# Fitting a nanobody to the helices of Csm2

Our starting design is a 121-residue nanobody that lies across a largely helical face of its target, the bacterial CRISPR system Cms protein Csm2.

Target sequence: MTGNALSLNKQANELGQYFAQGGERDRLSSSQIRNVLDKLQRMKSFDLTKLQLLRPLLAYAAGRHGGKVKELQKISDQAIQMVQNDQHFVNFKNFFEAIVAYHRYHGGK

Starting nanobody: QVQLQESGGGLVQAGGSLRLSCAASGRIGKIINLGWYRQAPGKERELVATIFGKYILLYADSVRGRFTIARDNAKNTVYLQMNSLNPEDTAVYYCNAGSLNLAYFYFEDYWGQGTQVTVSS

This is the structural model for those sequences.
């Protein structure tokens, strides 16, 4: 179990670093991440309806900005579809939040 | 449960090239990234390069432009082409796989045994 937290953190750090790189048109937009992140952070437990409603928000951001926002959307959409209970949800929420945190740490705007 | 089999290390003169490969096998959830870390004597293990899926490629700054990572997703195999090697690249190179266990939605990390790369002056 301790391995999950270490591996989650390591993988999120790698993805966050990647998402912070690139040119203006390709790099991840912090304003679009903040909107999705804010909605996710307000969820205290697994709620299928609220979780599924994050998917169109991610798709809208991907369509508008392209580039690395689209890549984050693909990863997140696949992950959301795998969440079936509270335990899955906590791990997904931690992962998504860690990616966003490392994105900012590595200089994302 | 996941086995990483590395090959391609060895001794090479500065300016030379080596190609590392690593195949992932065993019972795993979804492998989300394959890559390479390295550790020189007296230093901490550091990222060299990793690839998520087909198109998300991350390189350490020290190897950008000289090293190329490629993944064959059908075989769960990753390759590292190392060109323009210099003595500072001397290290044990470890294959690394990050995976997501689909049954429990939790993250796992797997490491190879390492392969020595030595770059002589």
């Amino acid at each position: 179990m301790t391995g999950n937290a270490l591996s989650l953190n390591k993988q999120a750090n790698e993805l966050g670093q990647y998402f912070a790189q690139g040119g203006e048109r390709d790099r991840l937009s912090s304003s679009q991440i903040r909107n999705v992140l804010d909605k996710l952070q307000r969820m205290k437990s697994f709620d299928l309806t609220k979780l599924q409603l994050l998917r169109p928000l991610l798709a809208y951001a991907a369509g508008r900005h392209g580039g690395k926002v689209k890549e984050l959307q693909k990863i997140s959409d696949q992950a959301i579809q795998m969440v079936q209970n509270d335990q899955h949800f906590v791990n997904f929420k931690n992962f998504f939040e860690a990616i966003v945190a490392y994105h900012r740490y590595h200089g994302g705007k | 449960q996941v086995q990483l089999q590395e090959s391609g290390g060895g001794l090479v003169q500065a300016g030379g090239s080596l190609r590392l490969s690593c195949a992932a096998s065993g019972r795993i959830g979804k492998i989300i990234n394959l890559g390479w870390y390295r550790q020189a004597p007296g230093k901490e293990r550091e990222l060299v390069a990793t690839i998520f899926g087909k198109y998300i490629l991350l390189y350490a700054d020290s190897v950008r432009g000289r090293f190329t990572i490629a993944r064959d997703n059908a075989k769960n195999t990753v390759y590292l082409q190392m060109n323009s090697l210099n003595p500072e690249d001397t290290a044990v190179y470890y294959c690394n796989a990050g995976s997501l266990n689909l049954a429990y939605f939790y993250f796992e990390d797997y490491w190879g045994q390492g392969t020595q790369v030595t770059v002589s002056s």

Every structure and outcome here comes from computation, and none has been measured. Residues are numbered sequentially along each chain, without an antibody numbering scheme.

In the binder's CDR3 loop, Phe105 nestles among the target's Ala79, Met82, Val83, His88, Asn91 and Phe92, while Phe107 rests against the target's Ser7, Leu8 and Phe95. CDR2 covers the target helix around Glu14, Leu15 and Tyr18, and several polar binder side chains meet the target's Lys10 and Glu14. We compare each mutant with the working design, the best one so far.

## Around the target's Asn4 and Glu14

The binder's Asn33 hydrogen-bonds to the target's Glu14, and its Tyr106 leans on the target's Asn4. Do the swaps N33L and Y106D weaken the interaction?

Yes, the predicted interaction is far weaker, and the mutant has no reliable placement on the target. Leucine cannot make asparagine's hydrogen bond, and aspartate trades a broad ring for a small charged group. Either could be responsible.

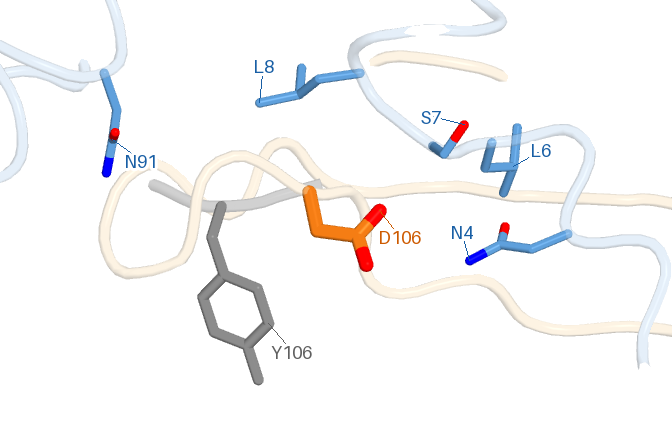
Y106D near the target's Asn4, Ser7 and Asn91, with the old side chain gray, the new one orange and target residues blue. These views use one predicted model apiece and draw its polar contacts as dashes; the description keeps to bonds found in a majority of the models.

In CDR2, Phe52 lies against the target's Glu14 and Leu15, and Leu58 against its Glu14 and Gln17. Is binding preserved, improved or reduced following F52Y and L58H?

It is predicted to be greatly reduced, again without a trustworthy pose. Both swaps add polarity to a packed surface, but this pair cannot tell us whether both are harmful.

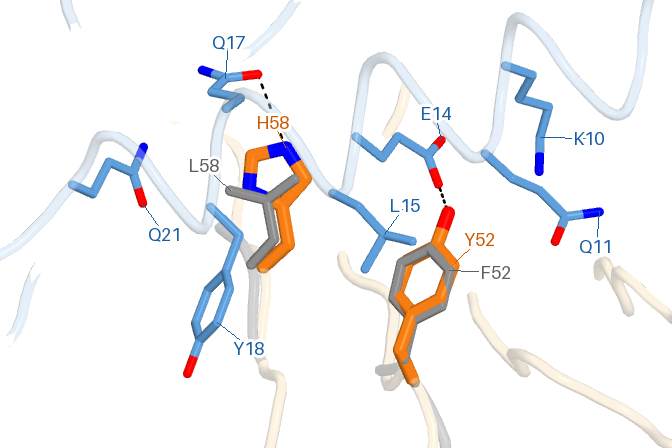
F52Y and L58H beside the target's Glu14, Leu15, Gln17 and Tyr18.

The binder's Tyr55 only grazes the target's Tyr18 and Glu71, while Tyr106 still rests on the target's Asn4. Is Y55T with Y106R a neutral change?

No, it is predicted to be beneficial, and both swaps enter the working design. Thr55 and Arg106 keep their predecessors' contacts. Nearby, the binder's Glu108 now meets the target's Met1, and Asp109 forms a backbone-to-backbone hydrogen bond with the target's Thr2. A better seat for CDR3 at the target's N-terminus may explain the gain, though neither swap can claim it alone.

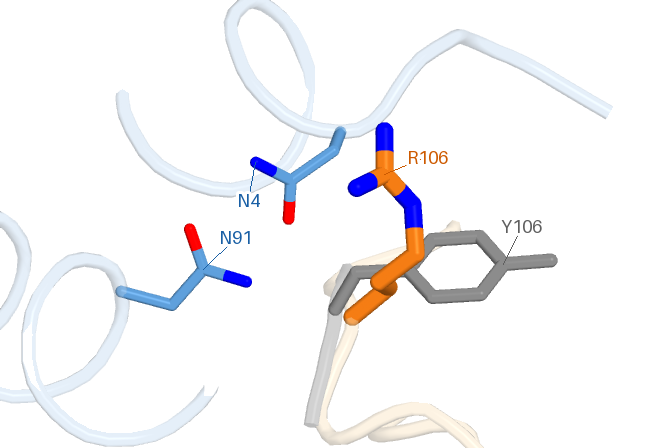
Y106R with the target's Asn4 and Asn91.

## CDR3 and the target's first helix

Besides touching the target's Ser7, Leu8 and Phe95, the binder's Phe107 has a backbone hydrogen bond to the target's Asn4. The binder's Asp109 bonds to the target's Thr2 and Ser7. Do F107V and D109T weaken the interaction?

Yes, severely in the prediction, and no dependable pose remains. Valine is probably too short to fill the ring's space, although threonine may contribute.

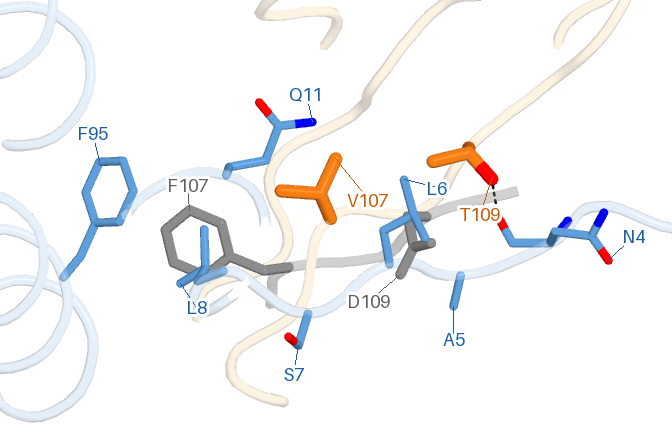
F107V and D109T with the target's Asn4, Ser7, Leu8 and Phe95.

The binder's Thr50 sits against the target's Glu14, Ser99 brushes the target's Gln11, and Asp109 holds the bonds just described. What becomes of binding after T50G, S99N and D109S?

Predicted binding falls sharply, with no credible complex to inspect. Glycine removes a packing side chain and might loosen CDR2, but three simultaneous swaps leave the cause open.

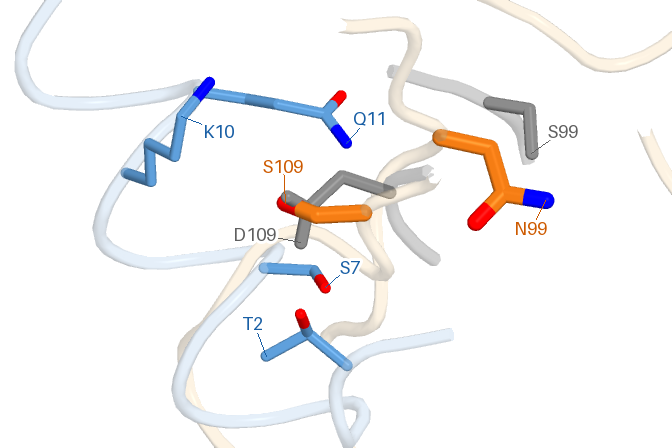
D109S and S99N, laid onto the earlier design's pose, near the target's Thr2, Ser7, Lys10 and Gln11.

Now take the binder's Phe105, by the target's Met82 and Phe92, together with Phe107 and Asp109, both by the target's Ser7. Are F105T, F107H and D109S neutral together?

No, they are computed to be highly detrimental, and the binder's placement becomes uncertain. Replacing two large hydrophobic rings with smaller, more polar groups probably costs much of the loop's packing.

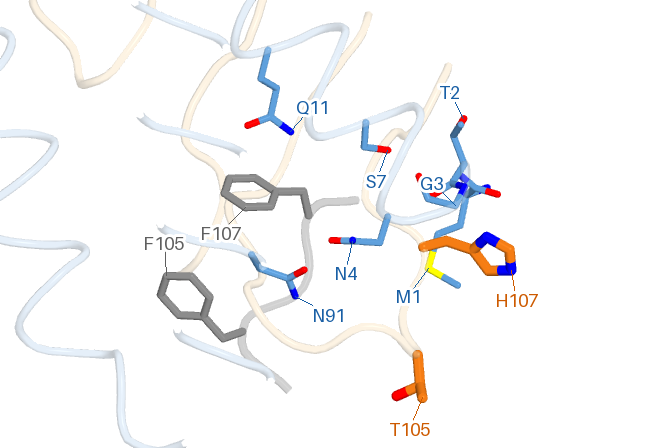
F105T and F107H, laid onto the earlier design's pose, with the target's Asn4, Ser7, Gln11 and Asn91.

The binder's Phe52 covers the target's Glu14 and Leu15, and Asn96 hydrogen-bonds to the target's Lys10. Do F52Y and N96D weaken the interaction?

No, the modelled interaction tightens, and both are carried forward. Tyr52 keeps the ring's packing and adds hydrogen bonds to the target's Glu14 and Gln11 backbone. Asp96 forms a salt bridge with the target's Lys10. These gains apparently outweigh two costs at the target's Glu14: a like charge nearby and a lost bond from the binder's Asn33. The earlier loss with F52Y therefore probably reflects L58H or the different context.

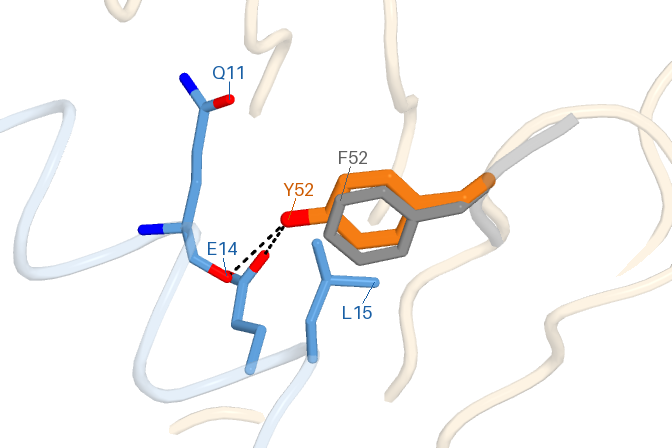
F52Y against the target's Gln11, Glu14 and Leu15.

The binder's Leu58 now touches the target's Glu14, Gln17 and Tyr18. Phe107 keeps its place by the target's Leu8 and Phe95, and Asp109 has a salt bridge to the target's Lys10. Is binding preserved, improved or reduced following L58W, F107W and D109E?

The prediction is a large reduction. Trp58 hydrogen-bonds to the target's Gln17 and Trp107 still reaches the target's Leu8 and Phe95, but the pose shifts. Glu109 lacks the salt bridge, and the backbone bonds at binder positions 107 and 109 disappear. Three larger side chains may be more than the original fit can hold.

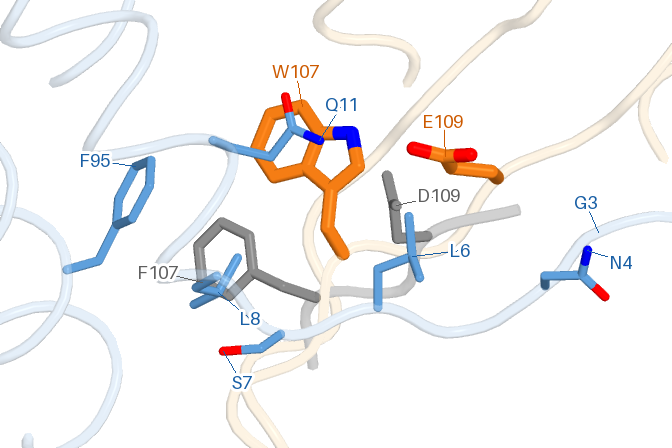
F107W and D109E among the target's Asn4, Ser7, Leu8, Gln11 and Phe95.

The binder's Tyr59 skims the target's Gln17 and Gln21, Leu100 just reaches the target's Met82, and Phe107 meets the target's Phe95. Are Y59F, L100G and F107Y neutral for binding?

No, predicted binding is much poorer. Phe59 gains a backbone bond to the target's Gln21, but Gly100 has no lasting contact. Tyr107 loses the target's Phe95, and the binder's Leu102 takes it up, leaving the target's Met82. A hydroxyl may suit this hydrophobic spot poorly, or glycine may unsettle the loop.

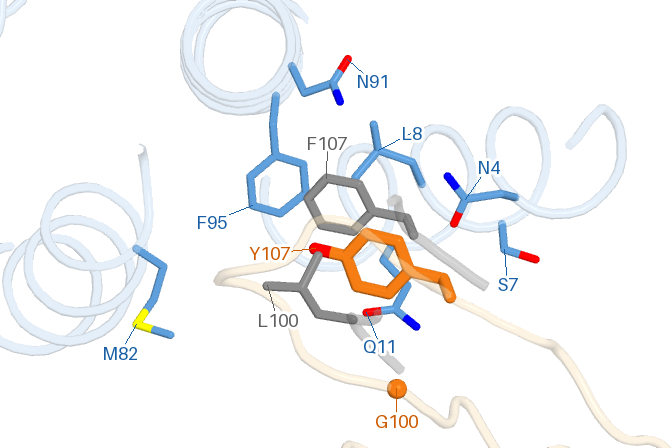
F107Y and L100G with the target's Leu8, Gln11, Met82 and Phe95.

## The rim of the interface

The binder's Leu58 lies along the target's Glu14, Gln17 and Tyr18, Tyr59 lightly touches the same helix, and Tyr110 rests on the target's Met1. Do L58F, Y59H and Y110F weaken the interaction?

Yes, it is predicted to weaken greatly. Phe110 keeps its contact and His59 stays marginal, while Phe58 exchanges the target's Glu14 for Gln21. Leucine's shape may fit better, though these modest changes hardly explain so large a loss.

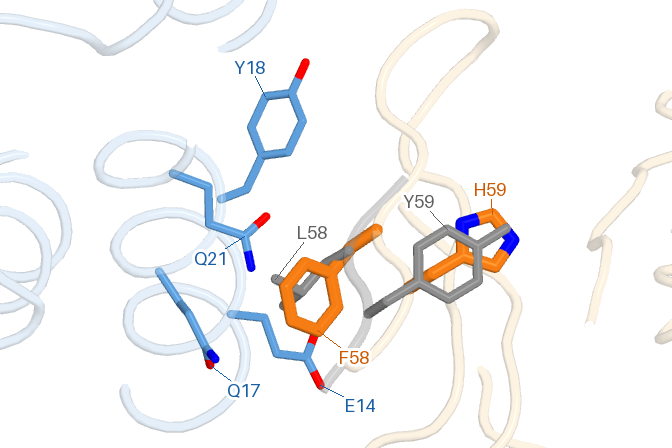
L58F and Y59H beside the target's Glu14, Gln17, Tyr18 and Gln21.

With the binder's Leu100 grazing the target's Met82 and Tyr110 against the target's Met1, how does binding fare after L100K and Y110K?

Computed binding drops steeply. Lys100 remains peripheral, Lys110 lets go of the target, and neighbouring CDR3 hydrogen bonds rearrange. Charged lysines are plausibly poor partners for two hydrophobic methionines.

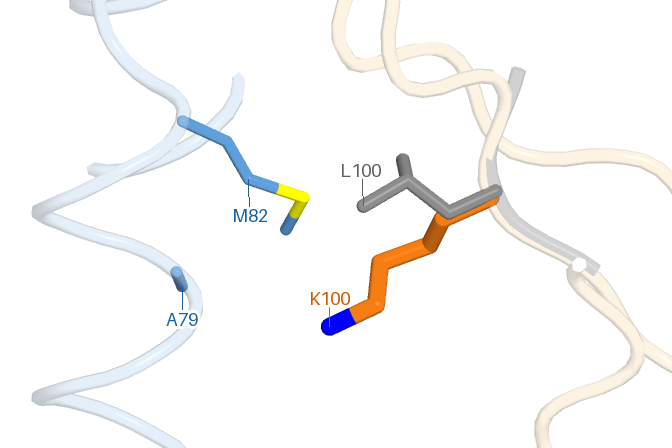
L100K near the target's Ala79 and Met82.

The binder's Ala103 and Tyr104 make only glancing contact with the target's His88, and Tyr104 also with the target's Asn91. Is A103S with Y104E a neutral change?

Yes, it is about neutral in the prediction, and the working design stays as it is. Ser103 and Glu104 touch the same residues just as lightly, which suggests that little depends on these side chains.

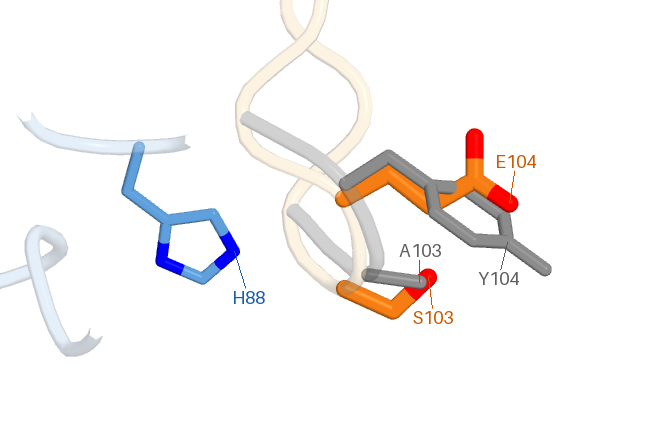
Y104E and A103S beside the target's His88.

## Around the target's Met82 and Gln11

The binder's Phe105 occupies the pocket around the target's Ala79 and Phe92. Glu108 touches the target's Met1, and Asp109 pairs with the target's Lys10. Do F105Y, E108F and D109S weaken the interaction?

No, the predicted interaction tightens, and all three join the working design. Tyr105 keeps most of the ring's packing and hydrogen-bonds to the backbone of the target's Ala79. Phe108 offers the target's Met1 a hydrophobic partner. Ser109 gives up the salt bridge but keeps the backbone bonds and adds a hydrogen bond to the target's Ser7. CDR1 also gains contacts with the target's Met82, Gln11 and Glu14.

Any of these could help. Notice that D109S also appears in two poor mutants, where its companions now look the likelier cause.

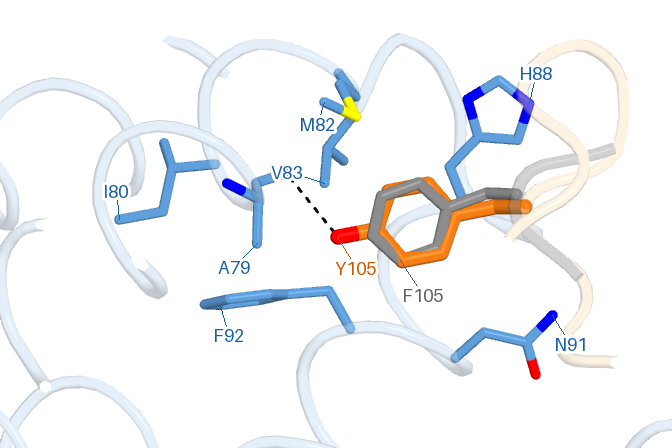
F105Y among the target's Ala79, Met82, Val83, His88, Asn91 and Phe92.

The binder's Ile32 now presses against the target's Gln11, which the binder's Gly98 scarcely reaches. Is binding preserved, improved or reduced following I32F and G98E?

It is predicted to be reduced. Phe32 reaches the target's Ile75, Gln78 and Phe95, while Glu98 adds little. The pose shifts, costing contacts with the target's Met82, Glu14 and Lys10. The new packing seems not to repay that disruption.

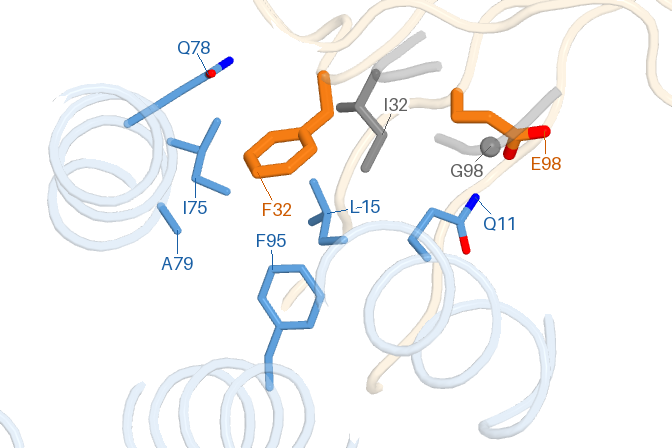
I32F and G98E with the target's Gln11, Ile75, Gln78 and Phe95.

Suppose those two swaps beside the target's Gln11 come with one at the binder's Tyr104, which brushes the target's Gln87, His88 and Asn91. Are I32F, G98E and Y104G neutral together?

No, predicted binding falls far below that of the working design. Phe32 finds the same patch and Glu98 now bonds to the target's Gln11, but the shifted binder loses hydrogen bonds from Asn33 and Tyr37 to the target's Glu14. Gly104 appears to deepen the loss in this setting, perhaps by making a displaced loop more flexible.

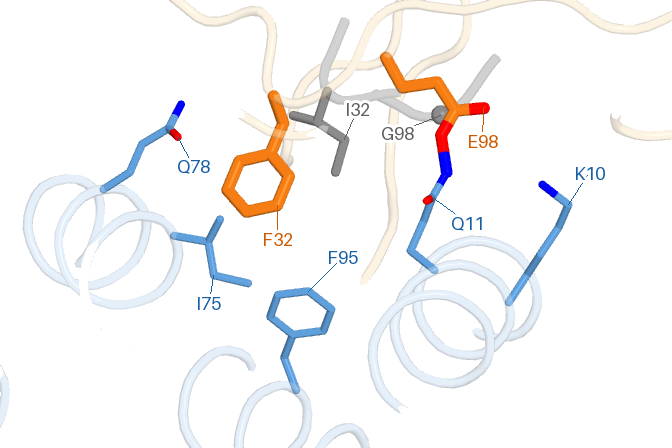
I32F and G98E near the target's Lys10, Gln11, Ile75, Gln78 and Phe95.

## Along CDR2 and across to CDR3

The binder's Leu57 hardly meets the target's Tyr18, and Ala103 has a backbone hydrogen bond to the target's His88. Do L57A and A103S weaken the interaction?

No, the modelled interaction is essentially unaffected, and neither swap is kept. Both contacts persist, with some gains and losses elsewhere. A faint contact and a backbone bond presumably ask little of these side chains.

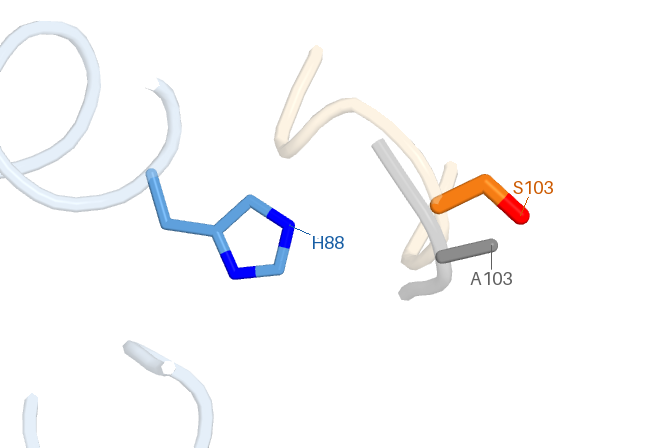
A103S next to the target's His88.

The binder's Lys30 lies on the target's Met82, Tyr59 has a backbone bond to the target's Gln21, and Asp96 pairs with the target's Lys10. Where does binding go after K30R, Y59Q and D96T?

It is predicted to fall a long way. The pose moves, and none of the new residues keeps a steady hold on the target. Losing the salt bridge is a plausible cause, but we cannot separate it from the other swaps.

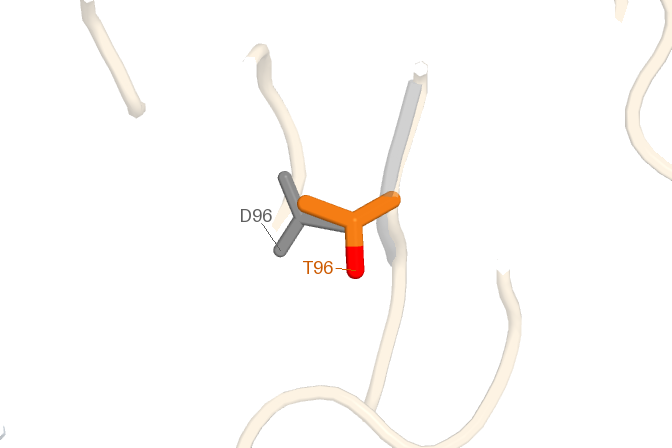
D96T, with the old binder laid onto the new pose and no target residue close enough to draw.

The binder's Gly53 has no consistent target contact, and Tyr104 only skirts the region of the target's His88. Is G53L with Y104G a neutral change?

Yes, predicted binding is about the same, so the working design stands. Leu53 grazes the target's Lys74, Ile75 and Gln78, and Gly104 makes a backbone bond to the target's Asn91. The binder's ring at 104 seems dispensable here, so the cost of removing it probably depends on the accompanying swaps.

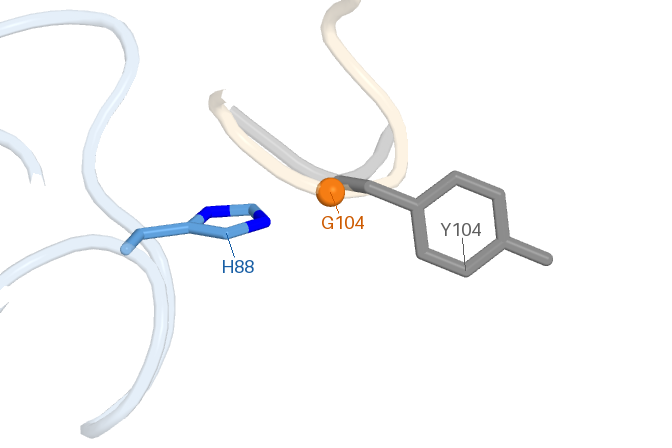
Y104G near the target's His88.

The binder's Leu58 contacts the target's Glu14, Gln17 and Tyr18, and Arg106 lies against the target's Asn4. Do L58I and R106N weaken the interaction?

Yes, the computed loss is large. Ile58 trades the target's Gln17 for Leu15, and Asn106 still touches the target's Asn4. Elsewhere, CDR1 loses its packing against the target's Met82 and Gln11, and Tyr52 loses its bond to the target's backbone. Altered branching at 58 or the lost charge at 106 might disturb the fit, but the local contacts do not settle it.

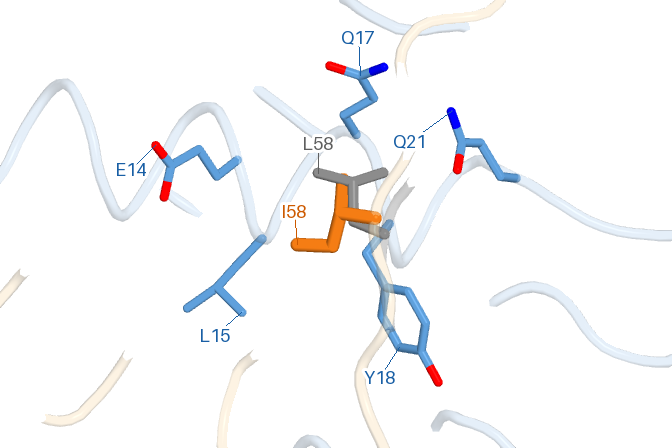
L58I along the target's Glu14, Leu15, Gln17 and Tyr18.

## The whole interface

The best design carries F52Y, Y55T, N96D, F105Y, Y106R, E108F and D109S. It is predicted to bind far better than the starting nanobody, with a confidently modelled interface.

Its sequence: QVQLQESGGGLVQAGGSLRLSCAASGRIGKIINLGWYRQAPGKERELVATIYGKTILLYADSVRGRFTIARDNAKNTVYLQMNSLNPEDTAVYYCDAGSLNLAYYRFFSYWGQGTQVTVSS

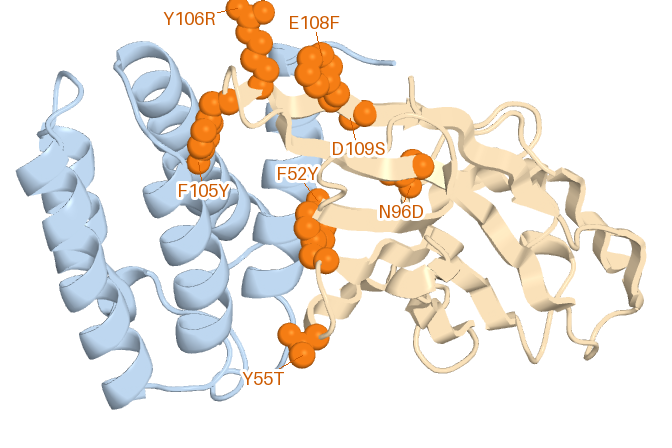
The final complex, with the target pale blue, the binder pale orange and side chains that differ from the start as orange spheres.

What, then, does Csm2 want from a binder? Because the swaps come in groups, each preference is an inference. The predictions favor two aromatic anchors in CDR3: tyrosine at 105, filling its pocket and bonding to the target's Ala79 backbone, and phenylalanine at 107, against the target's Leu8 and Phe95. Beside them, Arg106, a hydrophobic Phe108 and a small, polar Ser109 suit a stretch that follows the target's N-terminal residues through backbone hydrogen bonds.

Along the target's first helix, the predictions favor an acidic binder residue at 96 facing the target's Lys10, and hydrogen-bonding side chains at 33, 37 and 52 around the target's Glu14. The binder's Ile56 and Leu58 supply aliphatic packing near the target's Tyr18.

They argue against replacing the binder's Phe107 or Leu58, since every mutant that does so fares far worse, even with a close chemical relative. They also disfavor the lysine pair at 100 and 110, and added bulk that shifts the pose, as with Phe32 and Glu98. Binder positions 53, 57, 103 and, in some settings, 104 tolerate change, but the swaps tried there bring no predicted gain.